User: The target is an RNA methyltransferase from Bacteroidota, and the binder is a nanobody.

Target sequence: MAYDHLLASRIGNLLTLKNVDFTEKDMMGGRIFQVDGKMLCGIHLDKRYGDHLLMARVGEVAYPQALAMDVCLPMDFTGRPMKGYVFVTPAGFVDDDSLGYWLDQCLVFNPLAKASKK

Starting nanobody: QVQLAETGGGLVQPGGARTLSCAASESISSIAIMGWYRQAPGKPRELVAEITSSGSTTYGDSLKGRFTISRDNAANTVNLQMNNLAPEDTALYYCNAETADDDDMYDYWGQGTQVTVSS

Predicted starting complex, target first:
């Protein structure tokens, strides 16, 4: 799959350090991380941006504030902006402290997320 | 909830051409990404081509120029045109659909269709 394996390892390592049980799979042109069977975050190689973006599920309450940050873009590769999701550009996860910040935002929302339709 | 059915596989001579089609049980205009993957015996599954709902395409590194993916909204299919086929293209070809709603992201796979290029 065409995604940054080092970034995927960084995410997995940080989640492990946070004592989070997660699963991963290749999806959406990258890699998706799930907690409790729900999307937490992911990596997307975005052709329009020209680099790997972090997909962060922050929820609708946090969404307007997150989207206003300079390092965030609308997550709209599906053809419409997905409310509650943002892309984070590489400047927003350059080190483990900044990547950890976004993982924490996603982990705060995750228990409130609706279960997957199946 | 999305069911995918591949057609168009079979035996083909080297240098030949073949079109694979993937029919979806839901409108392809509502499916974020559809694509084709392949798996040869003993090898990992690899991307062949994918196309977004907006029409943007991505191809596997070694397949550029010989394969073309397209959406046919009237037929509700995603098609893979394969040209100048070689024995190394022999594989089971899978259709994939990736969808999203406000709650989650989902992937769906077909059962696959075999393409065999005689050596």
């Amino acid at each position: 799959m065409a995604y940054d394996h080092l970034l995927a390892s960084r995410i997995g390592n940080l989640l492990t350090l946070k004592n989070v049980d997660f699963t991963e799979k290749d999806m959406m042109g990258g890699r998706i991380f799930q907690v409790d069977g729900k999307m937490l975050c992911g990596i997307h190689l975005d052709k329009r941006y020209g680099d790997h973006l972090l997909m962060a599920r922050v929820g609708e309450v946090a969404y307007p504030q997150a989207l206003a940050m300079d390092v965030c873009l609308p997550m709209d590769f599906t053809g419409r902006p997905m409310k509650g999701y943002v892309f984070v550009t590489p400047a927003g996860f350059v080190d483990d402290d900044s990547l950890g910040y976004w993982l924490d935002q996603c982990l705060v929302f995750n228990p409130l997320a609706k279960a997957s339709k199946k | 909830q999305v069911q995918l059915a591949e057609t168009g596989g079979g035996l083909v001579q080297p240098g030949g051409a073949r079109t694979l089609s993937c029919a979806a049980s839901e409108s392809i205009s509502s499916i974020a990404i559809m694509g084709w993957y392949r798996q040869a015996p003993g090898k990992p599954r690899e991307l062949v081509a994918e196309i977004t709902s907006s029409g943007s395409t991505t191809y596997g590194d070694s397949l550029k120029g010989r394969f073309t993916i397209s959406r046919d909204n009237a037929a509700n299919t995603v098609n893979l045109q394969m040209n100048n086929l070689a024995p190394e293209d022999t594989a089971l070809y899978y259709c994939n659909a990736e969808t999203a709603d406000d709650d989650d992201m989902y992937d769906y796979w077909g059962q696959g269709t075999q393409v065999t290029v005689s050596s």

What is the site like?

Advisor: It spans strands and loops, with several methionines, a few aromatic residues and scattered positive charges. The starting nanobody has no reliable placement on it. All structures and binding effects here are computational predictions, not laboratory measurements. Numbering runs sequentially along each chain, without an antibody scheme.

User: What does D103E+M105F in CDR3 do?

Advisor: It ties with the start in silico, so neither replacement is kept. Binder Phe105 settles among target methionines and aromatics, while Glu103 forms a salt bridge to target Lys117 and backbone hydrogen bonds to Arg57 and Tyr85. These contacts leave the tie unexplained.

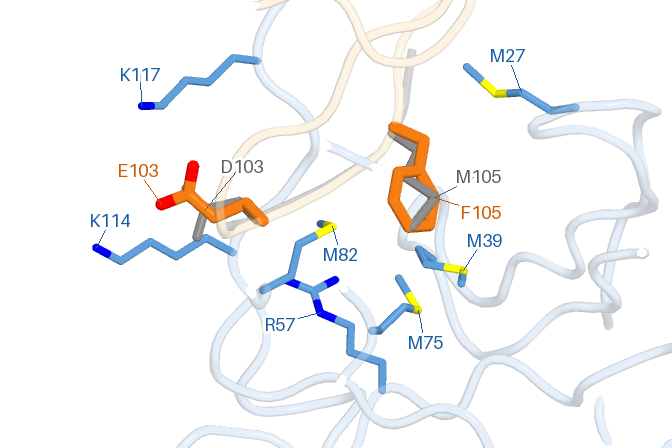
D103E+M105F near target Met27, Met39, Arg57 and Lys117, with old side chains gray, new ones orange and target residues blue. Dashes in these pictures mark polar contacts in a single prediction; a bond that most other predictions lack is treated as absent in the text.

User: And S53N+D102I+D107S?

Advisor: This also comes out level with the start, which stays in place. Asn53 in CDR2 lies against target Phe77 and Thr78. In CDR3, Ile102 meets target Glu60 and hydrogen-bonds through its backbone to Arg57, while Ser107 grazes target Met27.

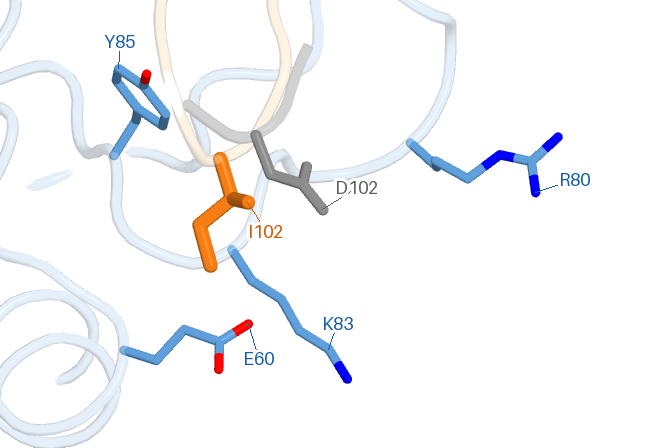
D102I with target Glu60, Arg80, Lys83 and Tyr85.

User: What about I33Y in CDR1?

Advisor: It outperforms the start in silico and becomes the best design so far. The nanobody now has a defined placement, with its Tyr33 against target Met28, Gly29 and Phe77. The broad ring probably covers this patch better than a branched isoleucine can.

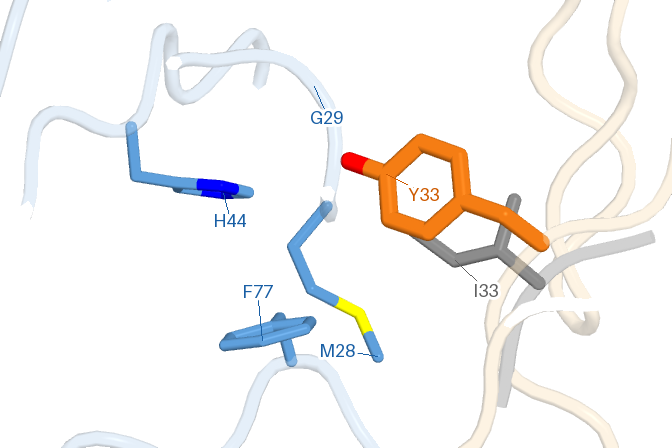
I33Y with target Met28, Gly29, His44 and Phe77.

User: Building on that, how does D102E fare?

Advisor: It underperforms the I33Y design in silico and is dropped. Asp102 in CDR3 has a salt bridge to target Arg80 and a backbone hydrogen bond to Tyr85, though it sits near the like-charged Glu60. Glutamate only brushes target Arg57 and Tyr85, suggesting that one extra carbon spoils the geometry despite the unchanged charge.

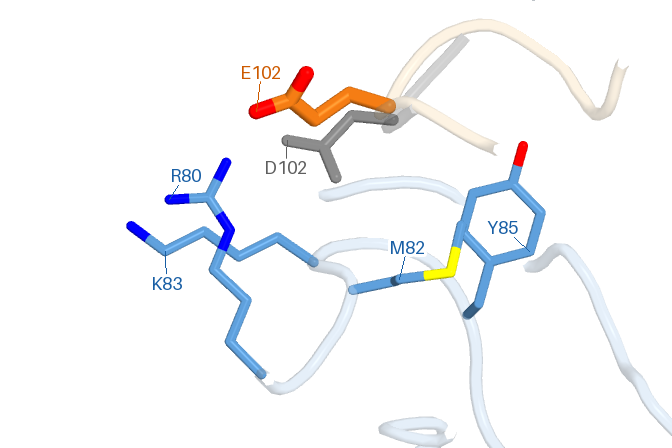
D102E with target Arg80, Met82, Lys83 and Tyr85.

User: What happens with Y33S+E50Y+T99F?

Advisor: The design underperforms in silico by a wide margin, and no dependable placement remains. Serine removes the ring covering target Met28, Gly29 and Phe77, a plausible cause. However, the lightly contacting Glu50 in CDR2 and Thr99 in CDR3 also become bulky aromatics, so the blame cannot be separated.

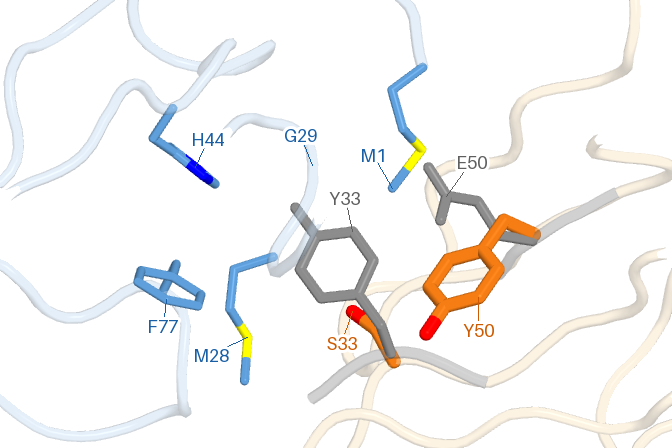
Y33S+E50Y laid onto the earlier design's pose, with target Met28, Gly29, His44 and Phe77.

User: And S30R+M105L?

Advisor: This pair outperforms the I33Y design in silico and is carried forward. Arg30 in CDR1 just reaches target Thr78, where serine has no lasting contact. In CDR3, Leu105 retains methionine's contacts with target Met27, Met28 and Met39, trading Ile32 and Phe77 for Met75 and Met82.

Binder Asp103 gains a salt bridge to target Lys114 and a backbone hydrogen bond to Tyr85. Binder Tyr33 exchanges target Phe77 for His44, and Asp102 escapes target Glu60. Leucine may seat the loop better, but neither replacement is tested alone.

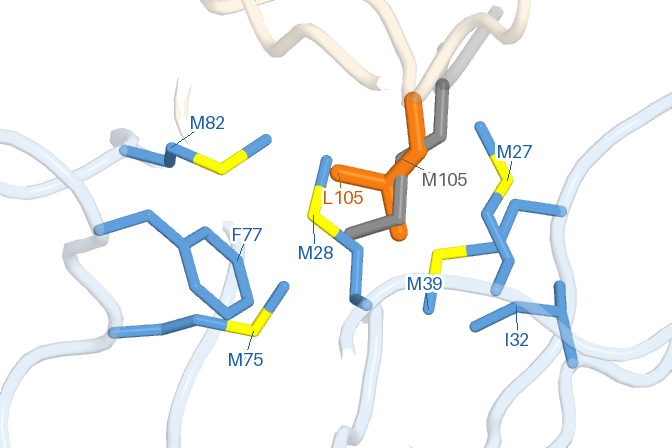
M105L with target Met27, Met28, Met39, Met75 and Met82.

User: How about I31A+T58Y+A100Y?

Advisor: In silico, it greatly underperforms the best design so far. Ala31 in CDR1 loses a faint contact with target Thr78, and Tyr58 in CDR2 replaces a hydrogen bond to target Lys47 with packing. Tyr100 in CDR3 keeps target Met82 and adds Arg80 and Tyr85, but the nanobody shifts, and its Thr57 loses a backbone hydrogen bond to Lys47. Local gains may cost the overall fit.

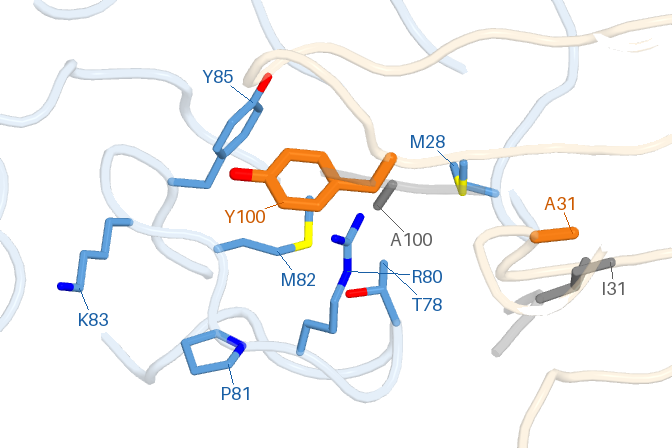
I31A+A100Y with target Thr78, Arg80, Met82 and Tyr85.

User: What does R30Y+A32V+Y33D do in CDR1?

Advisor: It underperforms heavily in silico. Binder Val32 preserves alanine's contacts with target Met28 and Phe77, but neither Tyr30 nor Asp33 engages the target consistently. Losing the ring against target Met28, Gly29 and His44 likely contributes, since a short, charged side chain is a poor substitute.

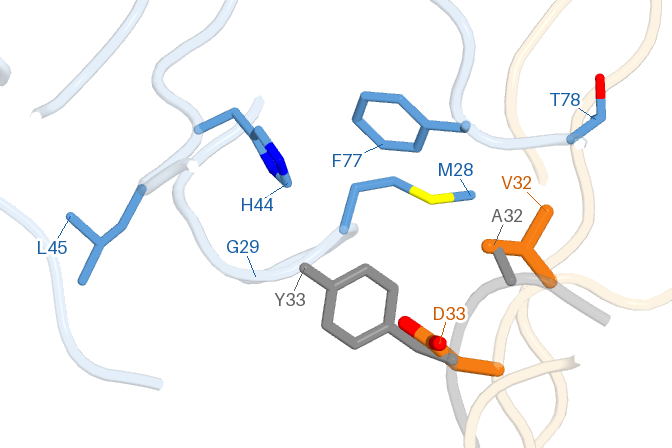
A32V+Y33D with target Met28, Gly29, His44 and Phe77.

User: And T57A+D103E+L105Y?

Advisor: The result underperforms sharply in silico, with no trustworthy placement. Three contact points change together: binder Thr57 at target Lys47, Asp103 at target Lys114 and Lys117, and Leu105 among the target methionines. Burying a tyrosine hydroxyl there could be costly, though this design does not isolate it.

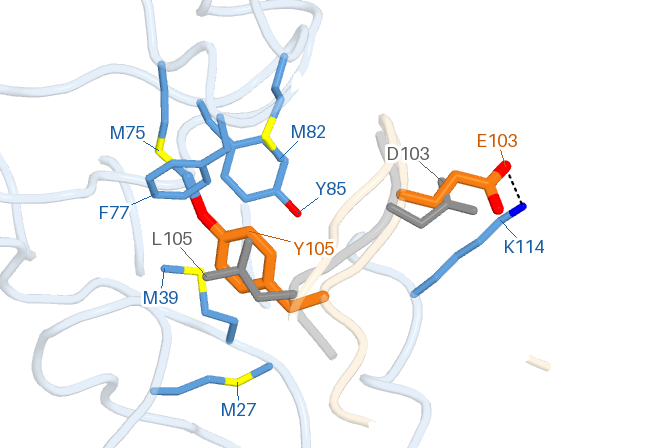
D103E+L105Y with target Met27, Met39, Tyr85 and Lys114.

User: What if Y33I restores the original residue?

Advisor: That underperforms in silico, so tyrosine stays. Binder Ile33 holds on to target Met28 but loses Gly29 and His44. As a single replacement, it supports the idea that the ring's reach matters.

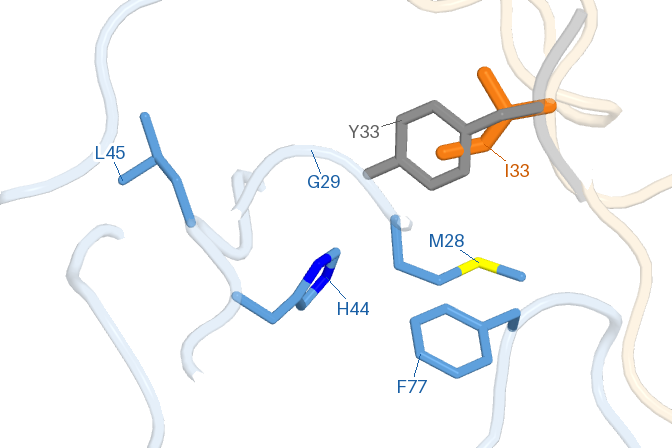
Y33I with target Met28, Gly29 and His44.

User: How does R30D+D102P+L105F do?

Advisor: It strongly underperforms in silico, and the nanobody finds no convincing position. Binder Arg30 and Asp102 make only light contacts beforehand, whereas Leu105 sits among the target methionines. Charge reversal, a proline-constrained loop or the larger ring could each be responsible.

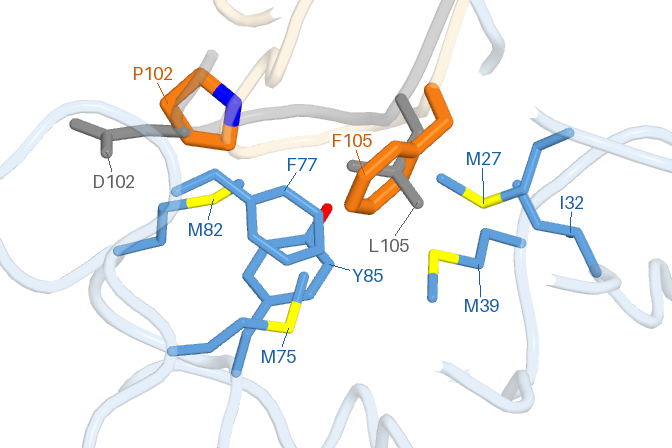
D102P+L105F with target Met27, Met39, Met82 and Tyr85.

User: What about S56D+D104G?

Advisor: In silico, the pair underperforms and is set aside. Asp56 in CDR2 contacts target Lys47 more fully than serine does. Gly104 in CDR3 trades several light contacts for a backbone hydrogen bond to target Tyr85. Binder Asp102 also gains one to that tyrosine, but Asp103 loses its own, and Leu105 leaves target Met82. Glycine's flexibility may let the loop rearrange.

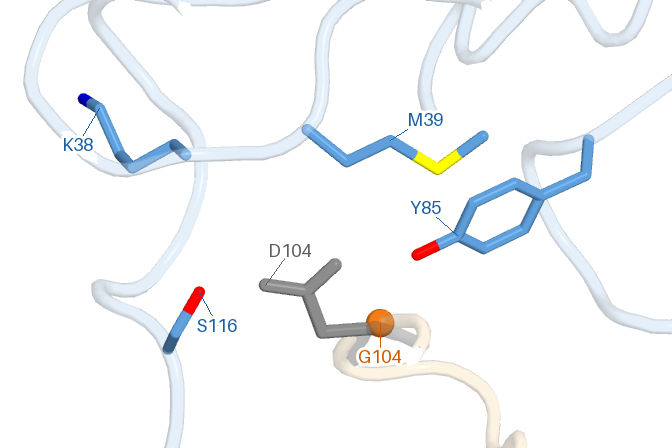
D104G with target Lys38, Met39, Tyr85 and Ser116.

User: And S29L+S56D+D102E?

Advisor: This outperforms the best design so far in silico, and all three replacements are kept. Binder Asp56 again rests against target Lys47, a complementary charge. Leu29 in CDR1 gives up a faint contact with target Thr78, and Glu102 skims target Met82, Lys83 and Tyr85. Binder Leu105 gains target Phe77, while Asp103 and Tyr106 lose target Arg57 and Ser116, respectively.

D102E may be tolerated here because the parent already lacks the salt bridge to target Arg80. No single replacement can take the credit.

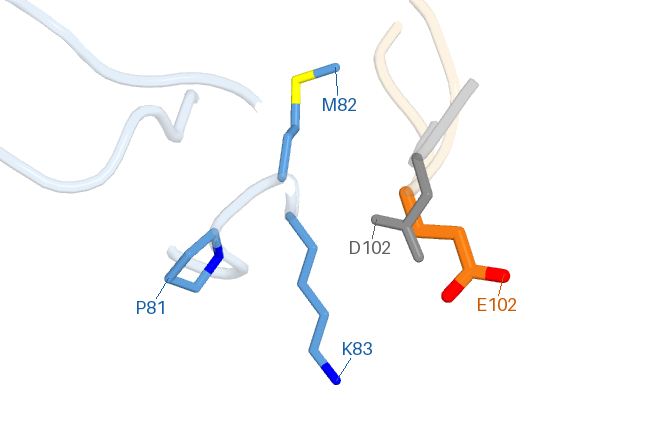
D102E with target Pro81, Met82 and Lys83.

User: What comes of S53G+T99R+A100F?

Advisor: It underperforms its parent in silico by a long way. Binder Gly53 remains a light contact, and Arg99 loses threonine's slight touch on target Met28. Phe100 spreads from target Met82 onto Met39, Met75 and Tyr85, but the nanobody shifts, taking its Ala32 off target Met28 and its Asp56 off Lys47. Again, a ring at position 100 accompanies displacement, hinting at limited room.

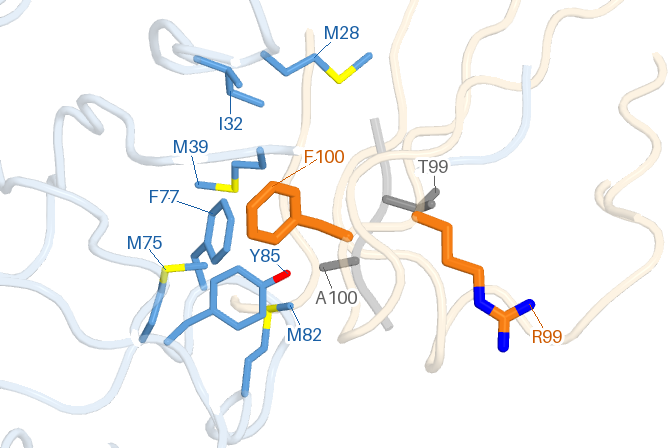
T99R+A100F with target Met28, Met39, Met75 and Met82.

User: How about Y33F+E102I+Y106M?

Advisor: This design greatly underperforms in silico. Binder Phe33 keeps target Met28 and Gly29 but swaps His44 for Phe77. In CDR3, previously light contacts give way to Ile102 against target Glu60 and Met106 against target Ser116 and Lys118. Meanwhile, binder Asp103 regains target Arg57 but loses Tyr85 and Lys114, and Leu105 loses target Met75. Those losses may outweigh the new packing.

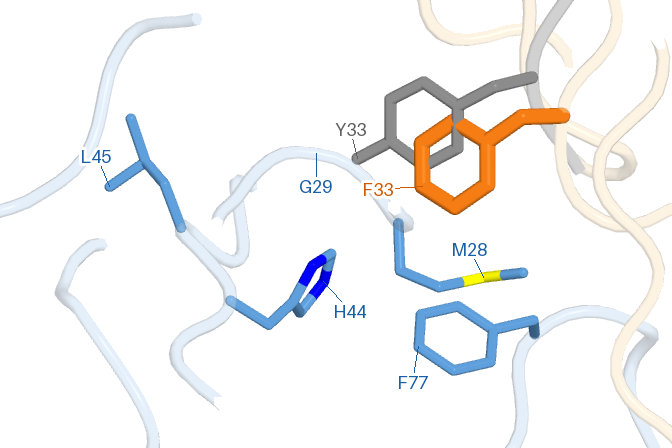
Y33F with target Met28, Gly29, His44 and Phe77.

User: What does L105R do?

Advisor: On its own, it underperforms severely in silico, leaving no reliable placement. Binder Leu105 nestles among target Met27, Met28, Met39, Met75, Phe77 and Met82. Arginine would probably have to shed water and bury its charge in that nonpolar pocket.

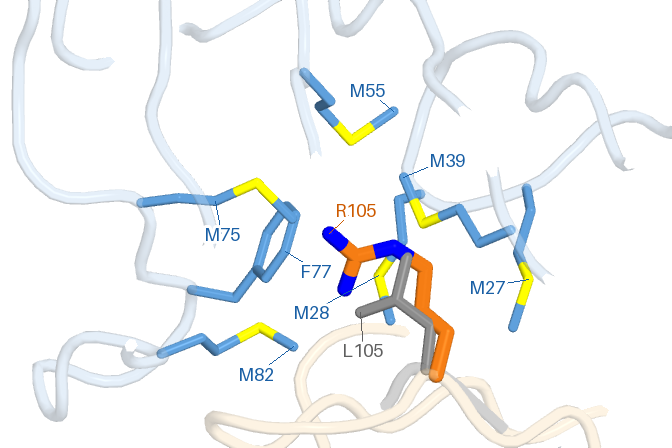
L105R laid onto the earlier design's pose, with target Met27, Met28, Met39, Met75 and Phe77.

User: Which design is best overall?

Advisor: The one carrying S29L+S30R+I33Y+S56D+D102E+M105L. It far outperforms the start in silico, and its interface is predicted with moderate confidence.

Its sequence: QVQLAETGGGLVQPGGARTLSCAASESILRIAYMGWYRQAPGKPRELVAEITSSGDTTYGDSLKGRFTISRDNAANTVNLQMNNLAPEDTALYYCNAETADEDDLYDYWGQGTQVTVSS

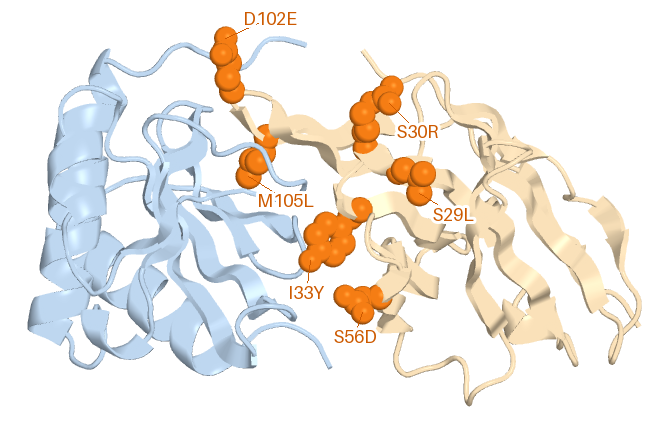
The whole final complex, with the target pale blue, the binder pale orange and side chains that differ from the start as orange spheres.

User: What does this target want from a binder?

Advisor: The predictions favor a hydrophobic center, with leucine at binder position 105 in the methionine-rich pocket and tyrosine at 33 across target Met28, Gly29 and His44. Single replacements support the importance of both positions. Small side chains fit alongside, with binder Ala32 on target Met28 and Phe77, and Ala100 on target Met82.

Around that center, they favor acidic residues. Binder Asp103 forms a salt bridge with target Lys114 and a backbone hydrogen bond to Tyr85. Binder Asp107 pairs with target Lys25, Asp56 lies against target Lys47, and Glu98 and Asp104 hydrogen-bond to the target's Met28 backbone and Ser116, respectively.

The predictions argue most directly against arginine at 105 and against removing the ring at 33. Aromatics at 100 and glycine at 104 also look unfavorable, though they appear only in combinations. New contacts seem worth having when the rest of the modelled interface stays seated.